# Designing a minibinder against ribosomal protein bL17

The starting design was an 87-residue minibinder of helices and strands, modelled with its first strand paired to a strand of bL17, a protein of the bacterial large ribosomal subunit.

Target sequence: MGYRKLGRPHDQRRAMLRNLTTSFLNYGRIQTTEARAKEIKSIAEKMITLAKRGDLHSRRQALAYLTDESVVKKLFDEIAPKYSDKNGGYTRILKLGPRRGDAAPLVIIELV

Starting design: EKRPIVVPLEGLSKKSDEKIEELVEELKKLLKEGKFTEETIEKILEKYKPYITPESQELILALKDKGIKSIEIHKDGDGNYHLIARE

Predicted structure:
Amino acid sequence: MGYRKLGRPHDQRRAMLRNLTTSFLNYGRIQTTEARAKEIKSIAEKMITLAKRGDLHSRRQALAYLTDESVVKKLFDEIAPKYSDKNGGYTRILKLGPRRGDAAPLVIIELV
Amino acid sequence: EKRPIVVPLEGLSKKSDEKIEELVEELKKLLKEGKFTEETIEKILEKYKPYITPESQELILALKDKGIKSIEIHKDGDGNYHLIARE
């Protein structure tokens, strides 16, 4: 919500990034601004790396960050196994063509 | 089947939840009628301008060129809305 009771802008931004990363891992493909996509790209790839380890400590770290436990389960059981033979490069950013000269650059970020 | 394009939507006020849901219903009508164009989307966005961020408006408008066949709305456990667009 735009009127959430989070106390500081930093807390609101961190909550937004956690939610956006969770959604990205759940759906695999989101449209957002380039700035947000670059931030969640780093986080999402770190989450995939954690899930590739597969131990209980890694799962606890993912549960502490991601806002949806079913997405954590999907990350460990479905997403990470697809990248068992890859080291990094789990996401890509596709720039959308120019729409307006004054608008924030828009992109699609997706799992590879 | 392609994965959906998911668009996070950000509200501006307490009334945004209801207005976001209304906005998505109007967009669904445009799709059903074959009228999902820049002009018609902008007309709808003017109605909802006070309730959603300019960034969200731009993200919705960008869907006009994506061959979208259907959309739906998803509200997560934290109350954040995502528009789910399927090609």

Binder V6 made backbone hydrogen bonds with target R29 and Q31. From the binder's third helix, L59 rested against target Q31, T32 and L106, while its third strand reached target S23 and Y27. Several binder glutamates formed salt bridges with target R29, R36 and R100.

All structures and binding effects here are computed, and would need confirming by experiment. Each replacement was made in the binder and compared with the reference, the best design up to that point.

## 1. V7I

V7I, in the first strand, came out behind the starting design in the prediction. Valine had packed against target Q31, whereas isoleucine only grazed it, suggesting a poorer fit. A new contact between binder L61 and target R100 did not compensate.

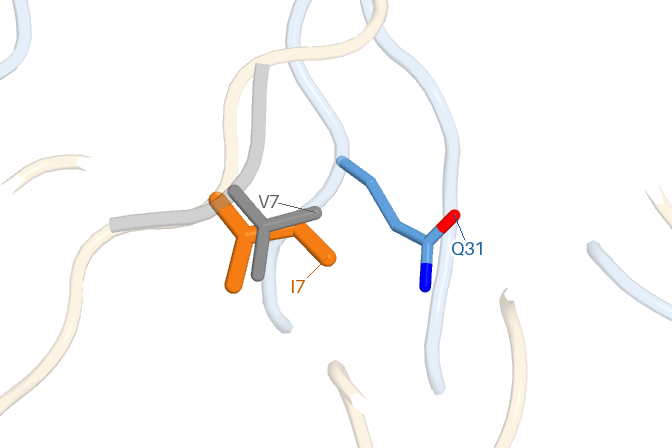
V7I beside target Q31, with the old side chain in gray, the new one in orange and the target in blue. Only one of the repeated predictions is pictured each time, with dashes for its possible hydrogen bonds; a bond that most other predictions lack is treated as absent in the text.

## 2. H74K

With H74K, in the second strand, the design came out ahead in the prediction and became the reference. Histidine had scarcely reached target Y27, but the longer, flexible lysine hydrogen-bonded to it. Binder D76, D78 and H82 also gained contacts with target N19. Together these apparently outweighed the loss of binder R3's hydrogen bond to target G28 and binder E58's contact with target A103.

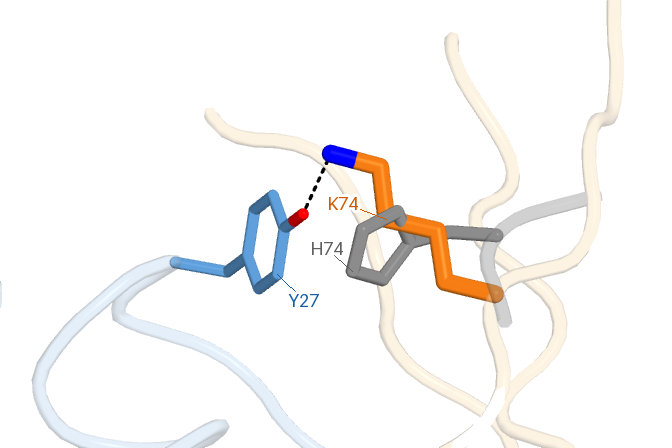
H74K beside target Y27.

## 3. I84V

I84V, in the third strand, fell behind in the prediction. Valine still lay against target Y27, but binder H82 lost its packing with target N19 and L20. Isoleucine's extra carbon may have helped seat this face of the sheet.

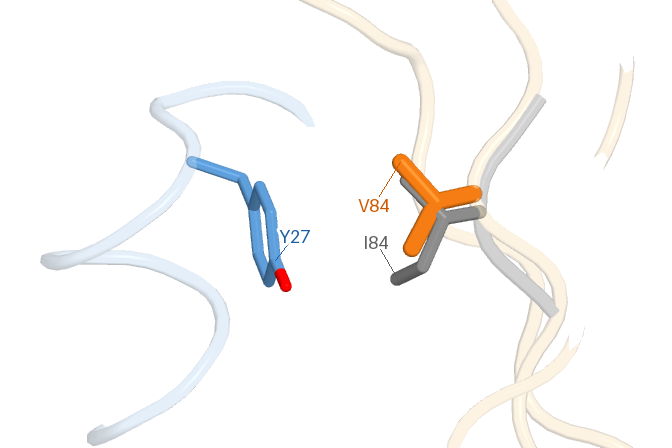
I84V with target Y27.

## 4. R86L

R86L came out level with the reference. This third-strand arginine had only brushed target Y27, and leucine found no lasting contact, so the position seemed to contribute little.

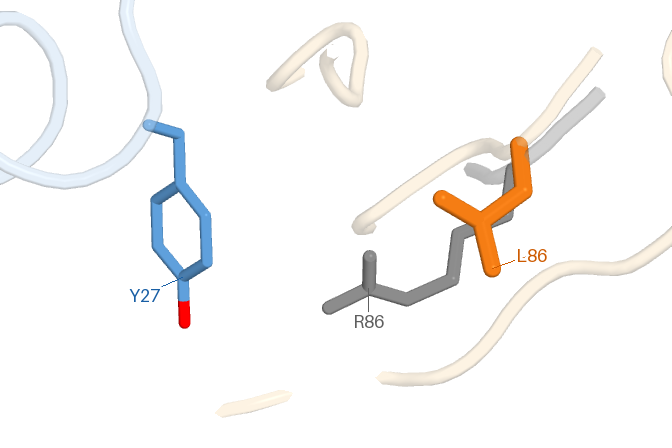
R86L and target Y27.

## 5. E87D

The prediction put E87D, at the binder's C-terminus, behind the reference. Glutamate had formed a salt bridge with target R29. Aspartate kept the charge but hardly touched the arginine, probably because it is one carbon shorter.

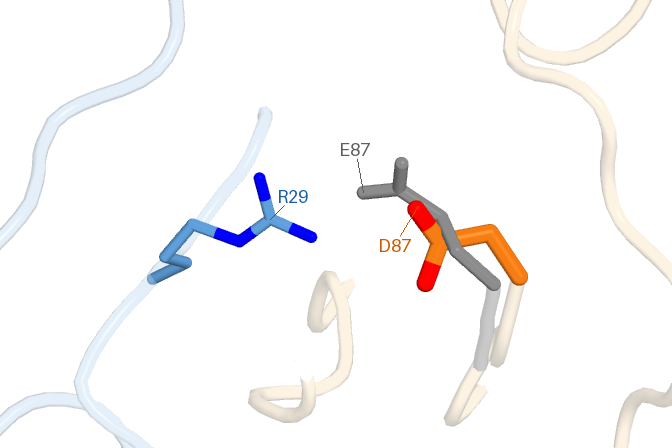
E87D beside target R29.

## 6. K14R

The loop replacement K14R left the prediction about even. Lysine had packed against target Y3 and made a backbone hydrogen bond with it, while arginine merely skimmed target M1. Elsewhere, binder E42 gained a salt bridge with target R100.

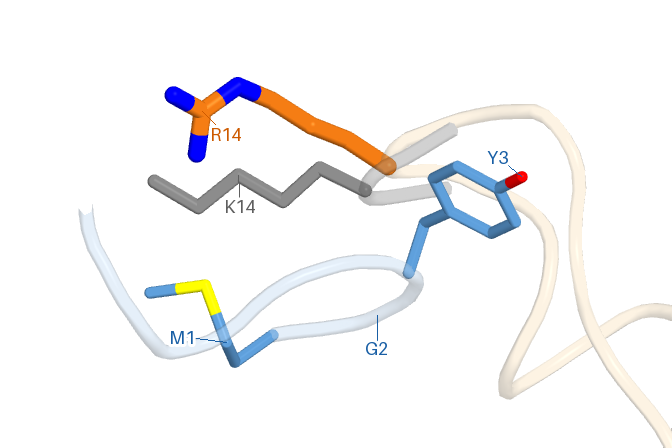
K14R with target M1, G2 and Y3.

## 7. K14V

K14V also finished level. Valine gave up both interactions with target Y3 and made no stable substitute, which suggested that this hold on the target's N-terminus was dispensable.

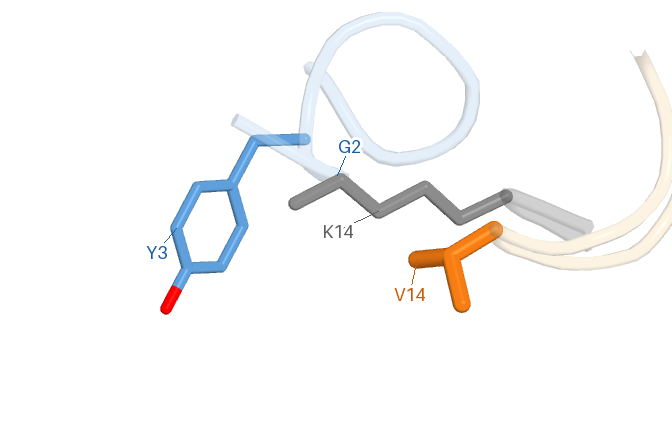
K14V with target G2 and Y3.

## 8. K74L

K74L came out behind in the prediction. Leucine packed against target Y27 but could not supply lysine's hydrogen bond, and binder K14 lost its packing with target Y3. Taken with the histidine result, this suggested that position 74 needed both reach and a hydrogen-bond donor.

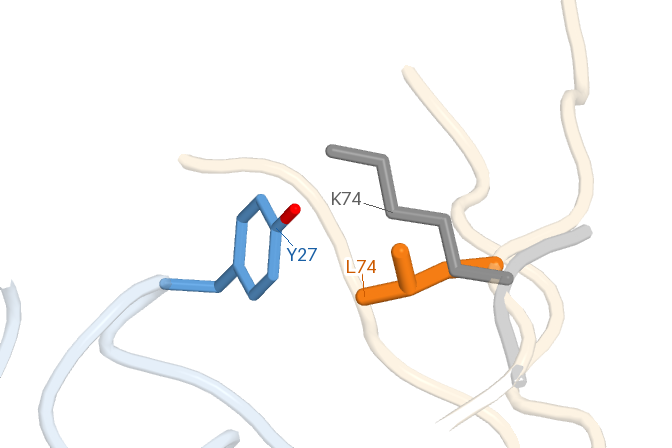
K74L beside target Y27.

## 9. P4I

P4I, in the loop before the first strand, came out far behind in the prediction. Both side chains lay against target Y27, but neighbouring binder R3 lost its hydrogen bonds with target R29 and L111, and its positive charge now sat near that of R29. Proline's rigid ring probably held the backbone in position for strand pairing.

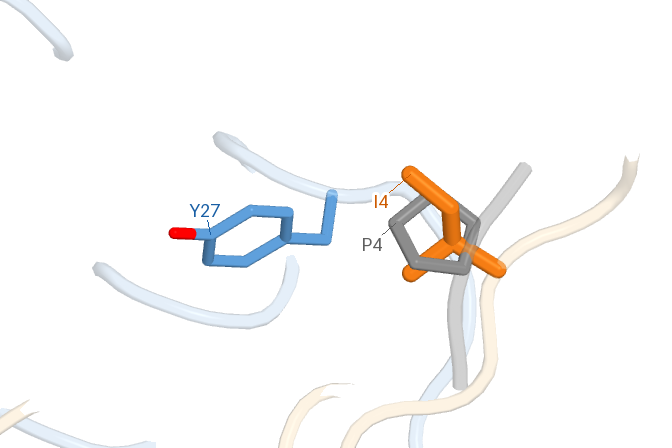
P4I with target Y27.

## 10. L59Y

With L59Y, in the third helix, the design dropped behind the reference in the prediction. Tyrosine kept the backbone hydrogen bond with target Q31 and the contacts with T32 and L106, but traded packing against Q31 for T33. Binder E55 lost its own packing with target T33, so the ring may have been too bulky for the site.

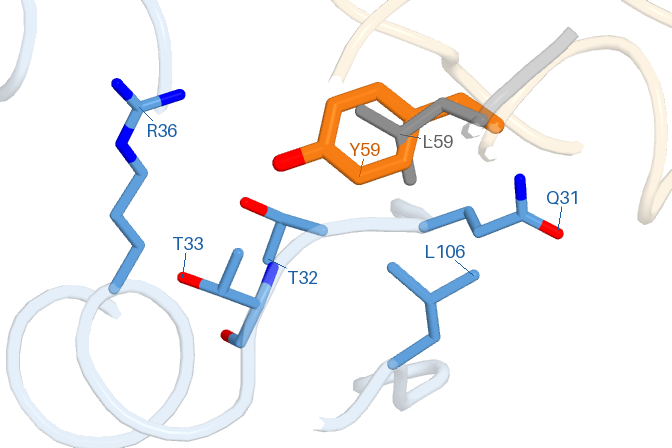
L59Y among target Q31, T32, T33, R36 and L106.

## 11. P8M

P8M, in the first strand, moved ahead in the prediction and joined H74K in the reference. Proline had packed against target L20; methionine reached both L20 and M16. The wider hydrophobic contact plausibly explained the gain, even though binder H82 lost its packing with target L20.

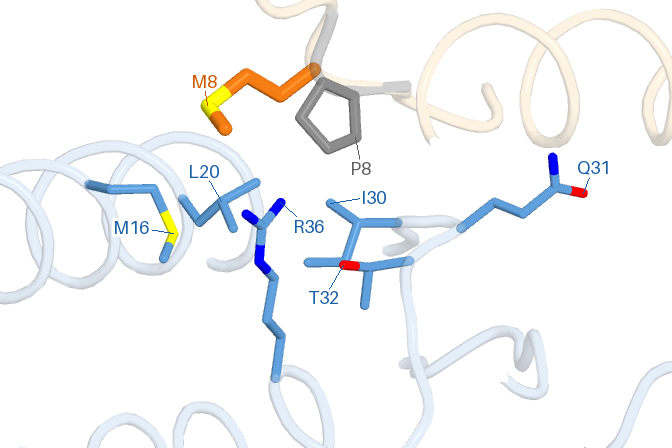
P8M among target M16, L20, I30, Q31, T32 and R36.

## 12. V7I

V7I, repeated on the new reference, came out level. This time isoleucine packed against target Q31 as valine did, and binder E42 paired with target R100. The adjacent methionine may have changed how the strand sat, but isoleucine offered no predicted advantage in either background.

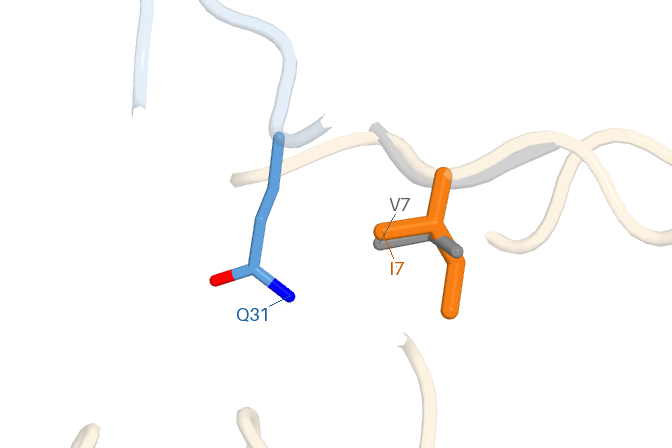
V7I beside target Q31.

## 13. E58D

E58D, in the third helix, roughly tied with the reference. The glutamate, by now paired with target R99, gave way to an aspartate paired with target R100. One salt bridge apparently stood in for another.

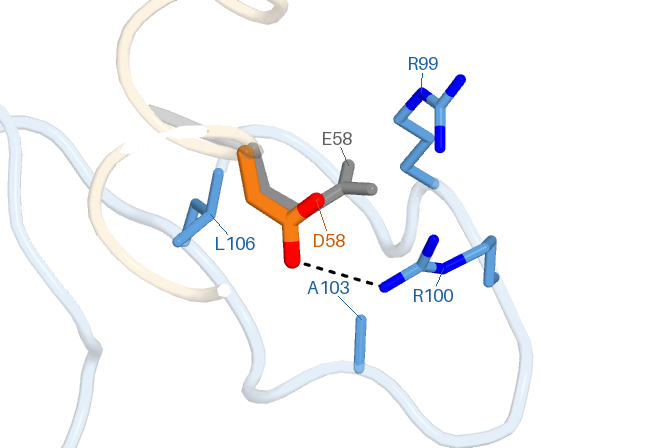
E58D with target R99, R100, A103 and L106.

## 14. E58Q

The prediction for E58Q was likewise level. Neutral glutamine lost the salt bridge with target R99 and only grazed A104 and L106, implying that the charge itself added little here.

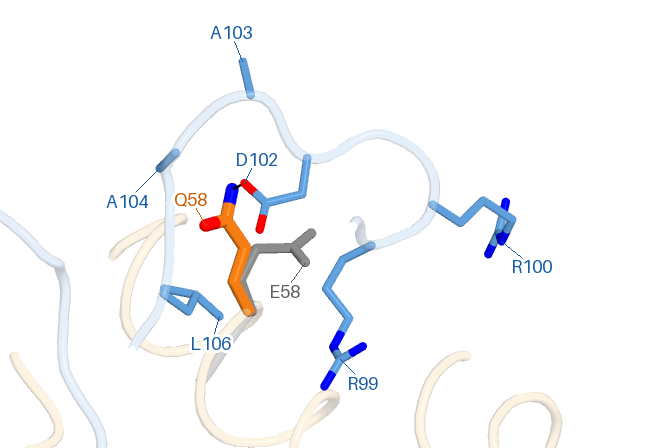
E58Q with target R99, R100, D102, A103, A104 and L106.

## 15. E55Q

E55Q, a turn earlier in the same helix, came out about even. Glutamine kept the packing against target T33 but lost the salt bridge with R36. Surface ion pairs often yield little because water competes for both partners, which may have applied here.

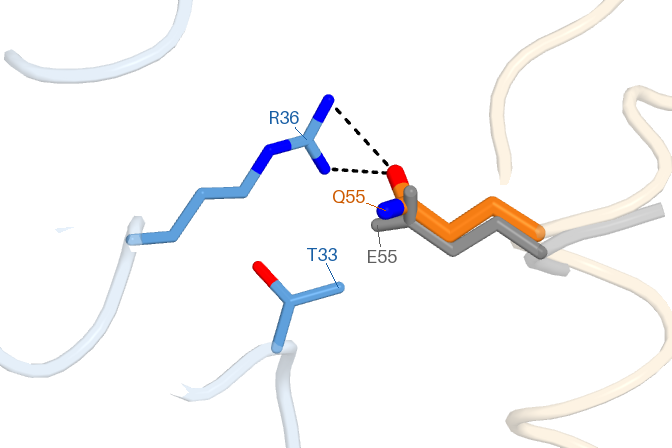
E55Q beside target T33 and R36.

## 16. R3D

The charge reversal R3D, in the N-terminal loop, finished level. Aspartate lost the hydrogen bond to target L111 and packed against Y27 instead of G28, but kept both the packing and the backbone hydrogen bond with R29. Set beside P4I, this suggested that backbone placement mattered more than the side chain.

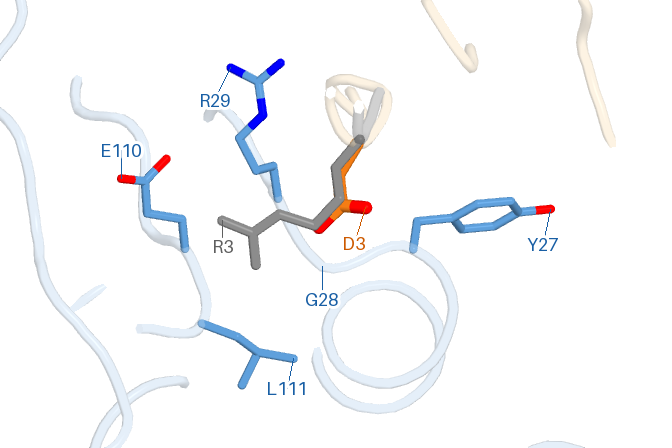
R3D among target Y27, G28, R29, E110 and L111.

## 17. A62D

A62D, in the third helix, landed behind in the prediction. Alanine had lightly touched target Q31, L96 and L106. Aspartate hydrogen-bonded to Q31, but binder L59 lost its backbone hydrogen bond with that residue. This exchange, or the cost of placing a charge near two leucines, could explain the result.

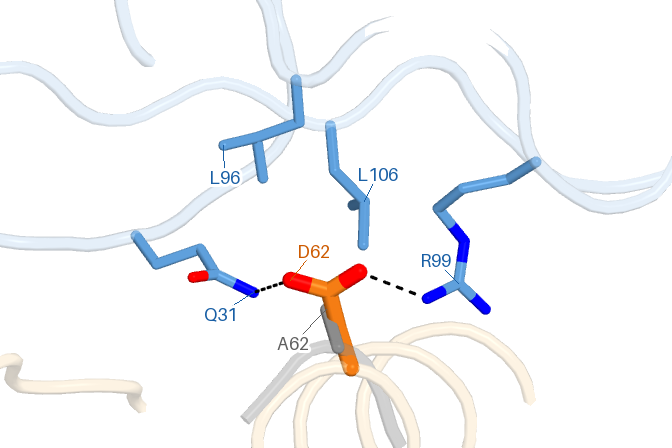
A62D among target Q31, L96, R99 and L106.

## 18. E58H

E58H came out neither ahead nor behind. Histidine exchanged the salt bridge with target R99 for packing against target A103, again pointing to a tolerant position.

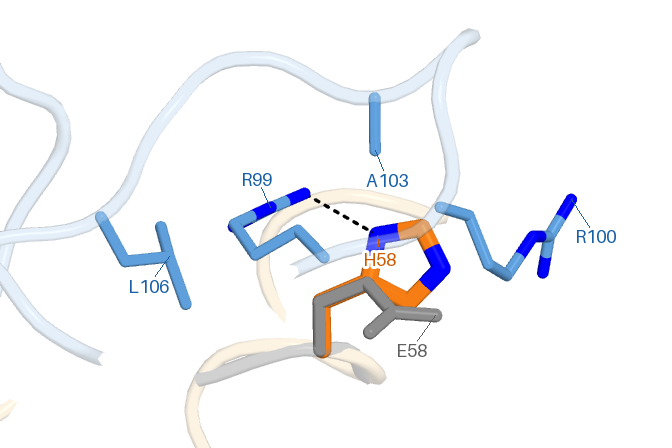
E58H with target R99, R100, A103 and L106.

## The final design

The best design carried H74K and P8M. It came out far ahead of the starting design in the prediction, with a confidently modelled interface.

Final design: EKRPIVVMLEGLSKKSDEKIEELVEELKKLLKEGKFTEETIEKILEKYKPYITPESQELILALKDKGIKSIEIKKDGDGNYHLIARE

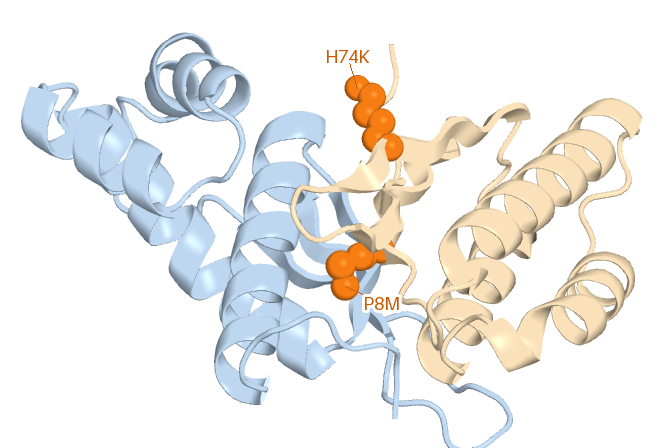
The final complex, with the target in pale blue, the binder in pale orange and the side chains changed from the start as orange spheres.

## What this target wants from a binder

The predictions favored an interface built on strand pairing, with binder V6 bonded to target R29 and Q31 and a proline at binder position 4 leading into the strand. They preferred a long hydrophobic side chain at binder position 8 to cover target M16 and L20. Around target Y27, they favored a long hydrogen-bond donor at binder position 74 and isoleucine over valine at 84. Glutamate at binder position 87 had the reach to pair with target R29. In the binder's third helix, leucine at 59 and a small, uncharged residue at 62 suited the surface around target Q31 and L106.

Binder positions 3, 14, 55, 58 and 86 tolerated the replacements tried, even when a salt bridge or hydrogen bond was lost. The change most to avoid, by prediction, was exchanging the binder's P4 for isoleucine. The predictions also disfavored shorter side chains at 84 and 87, a purely hydrophobic one at 74, a bulky ring at 59 and a negative charge at 62.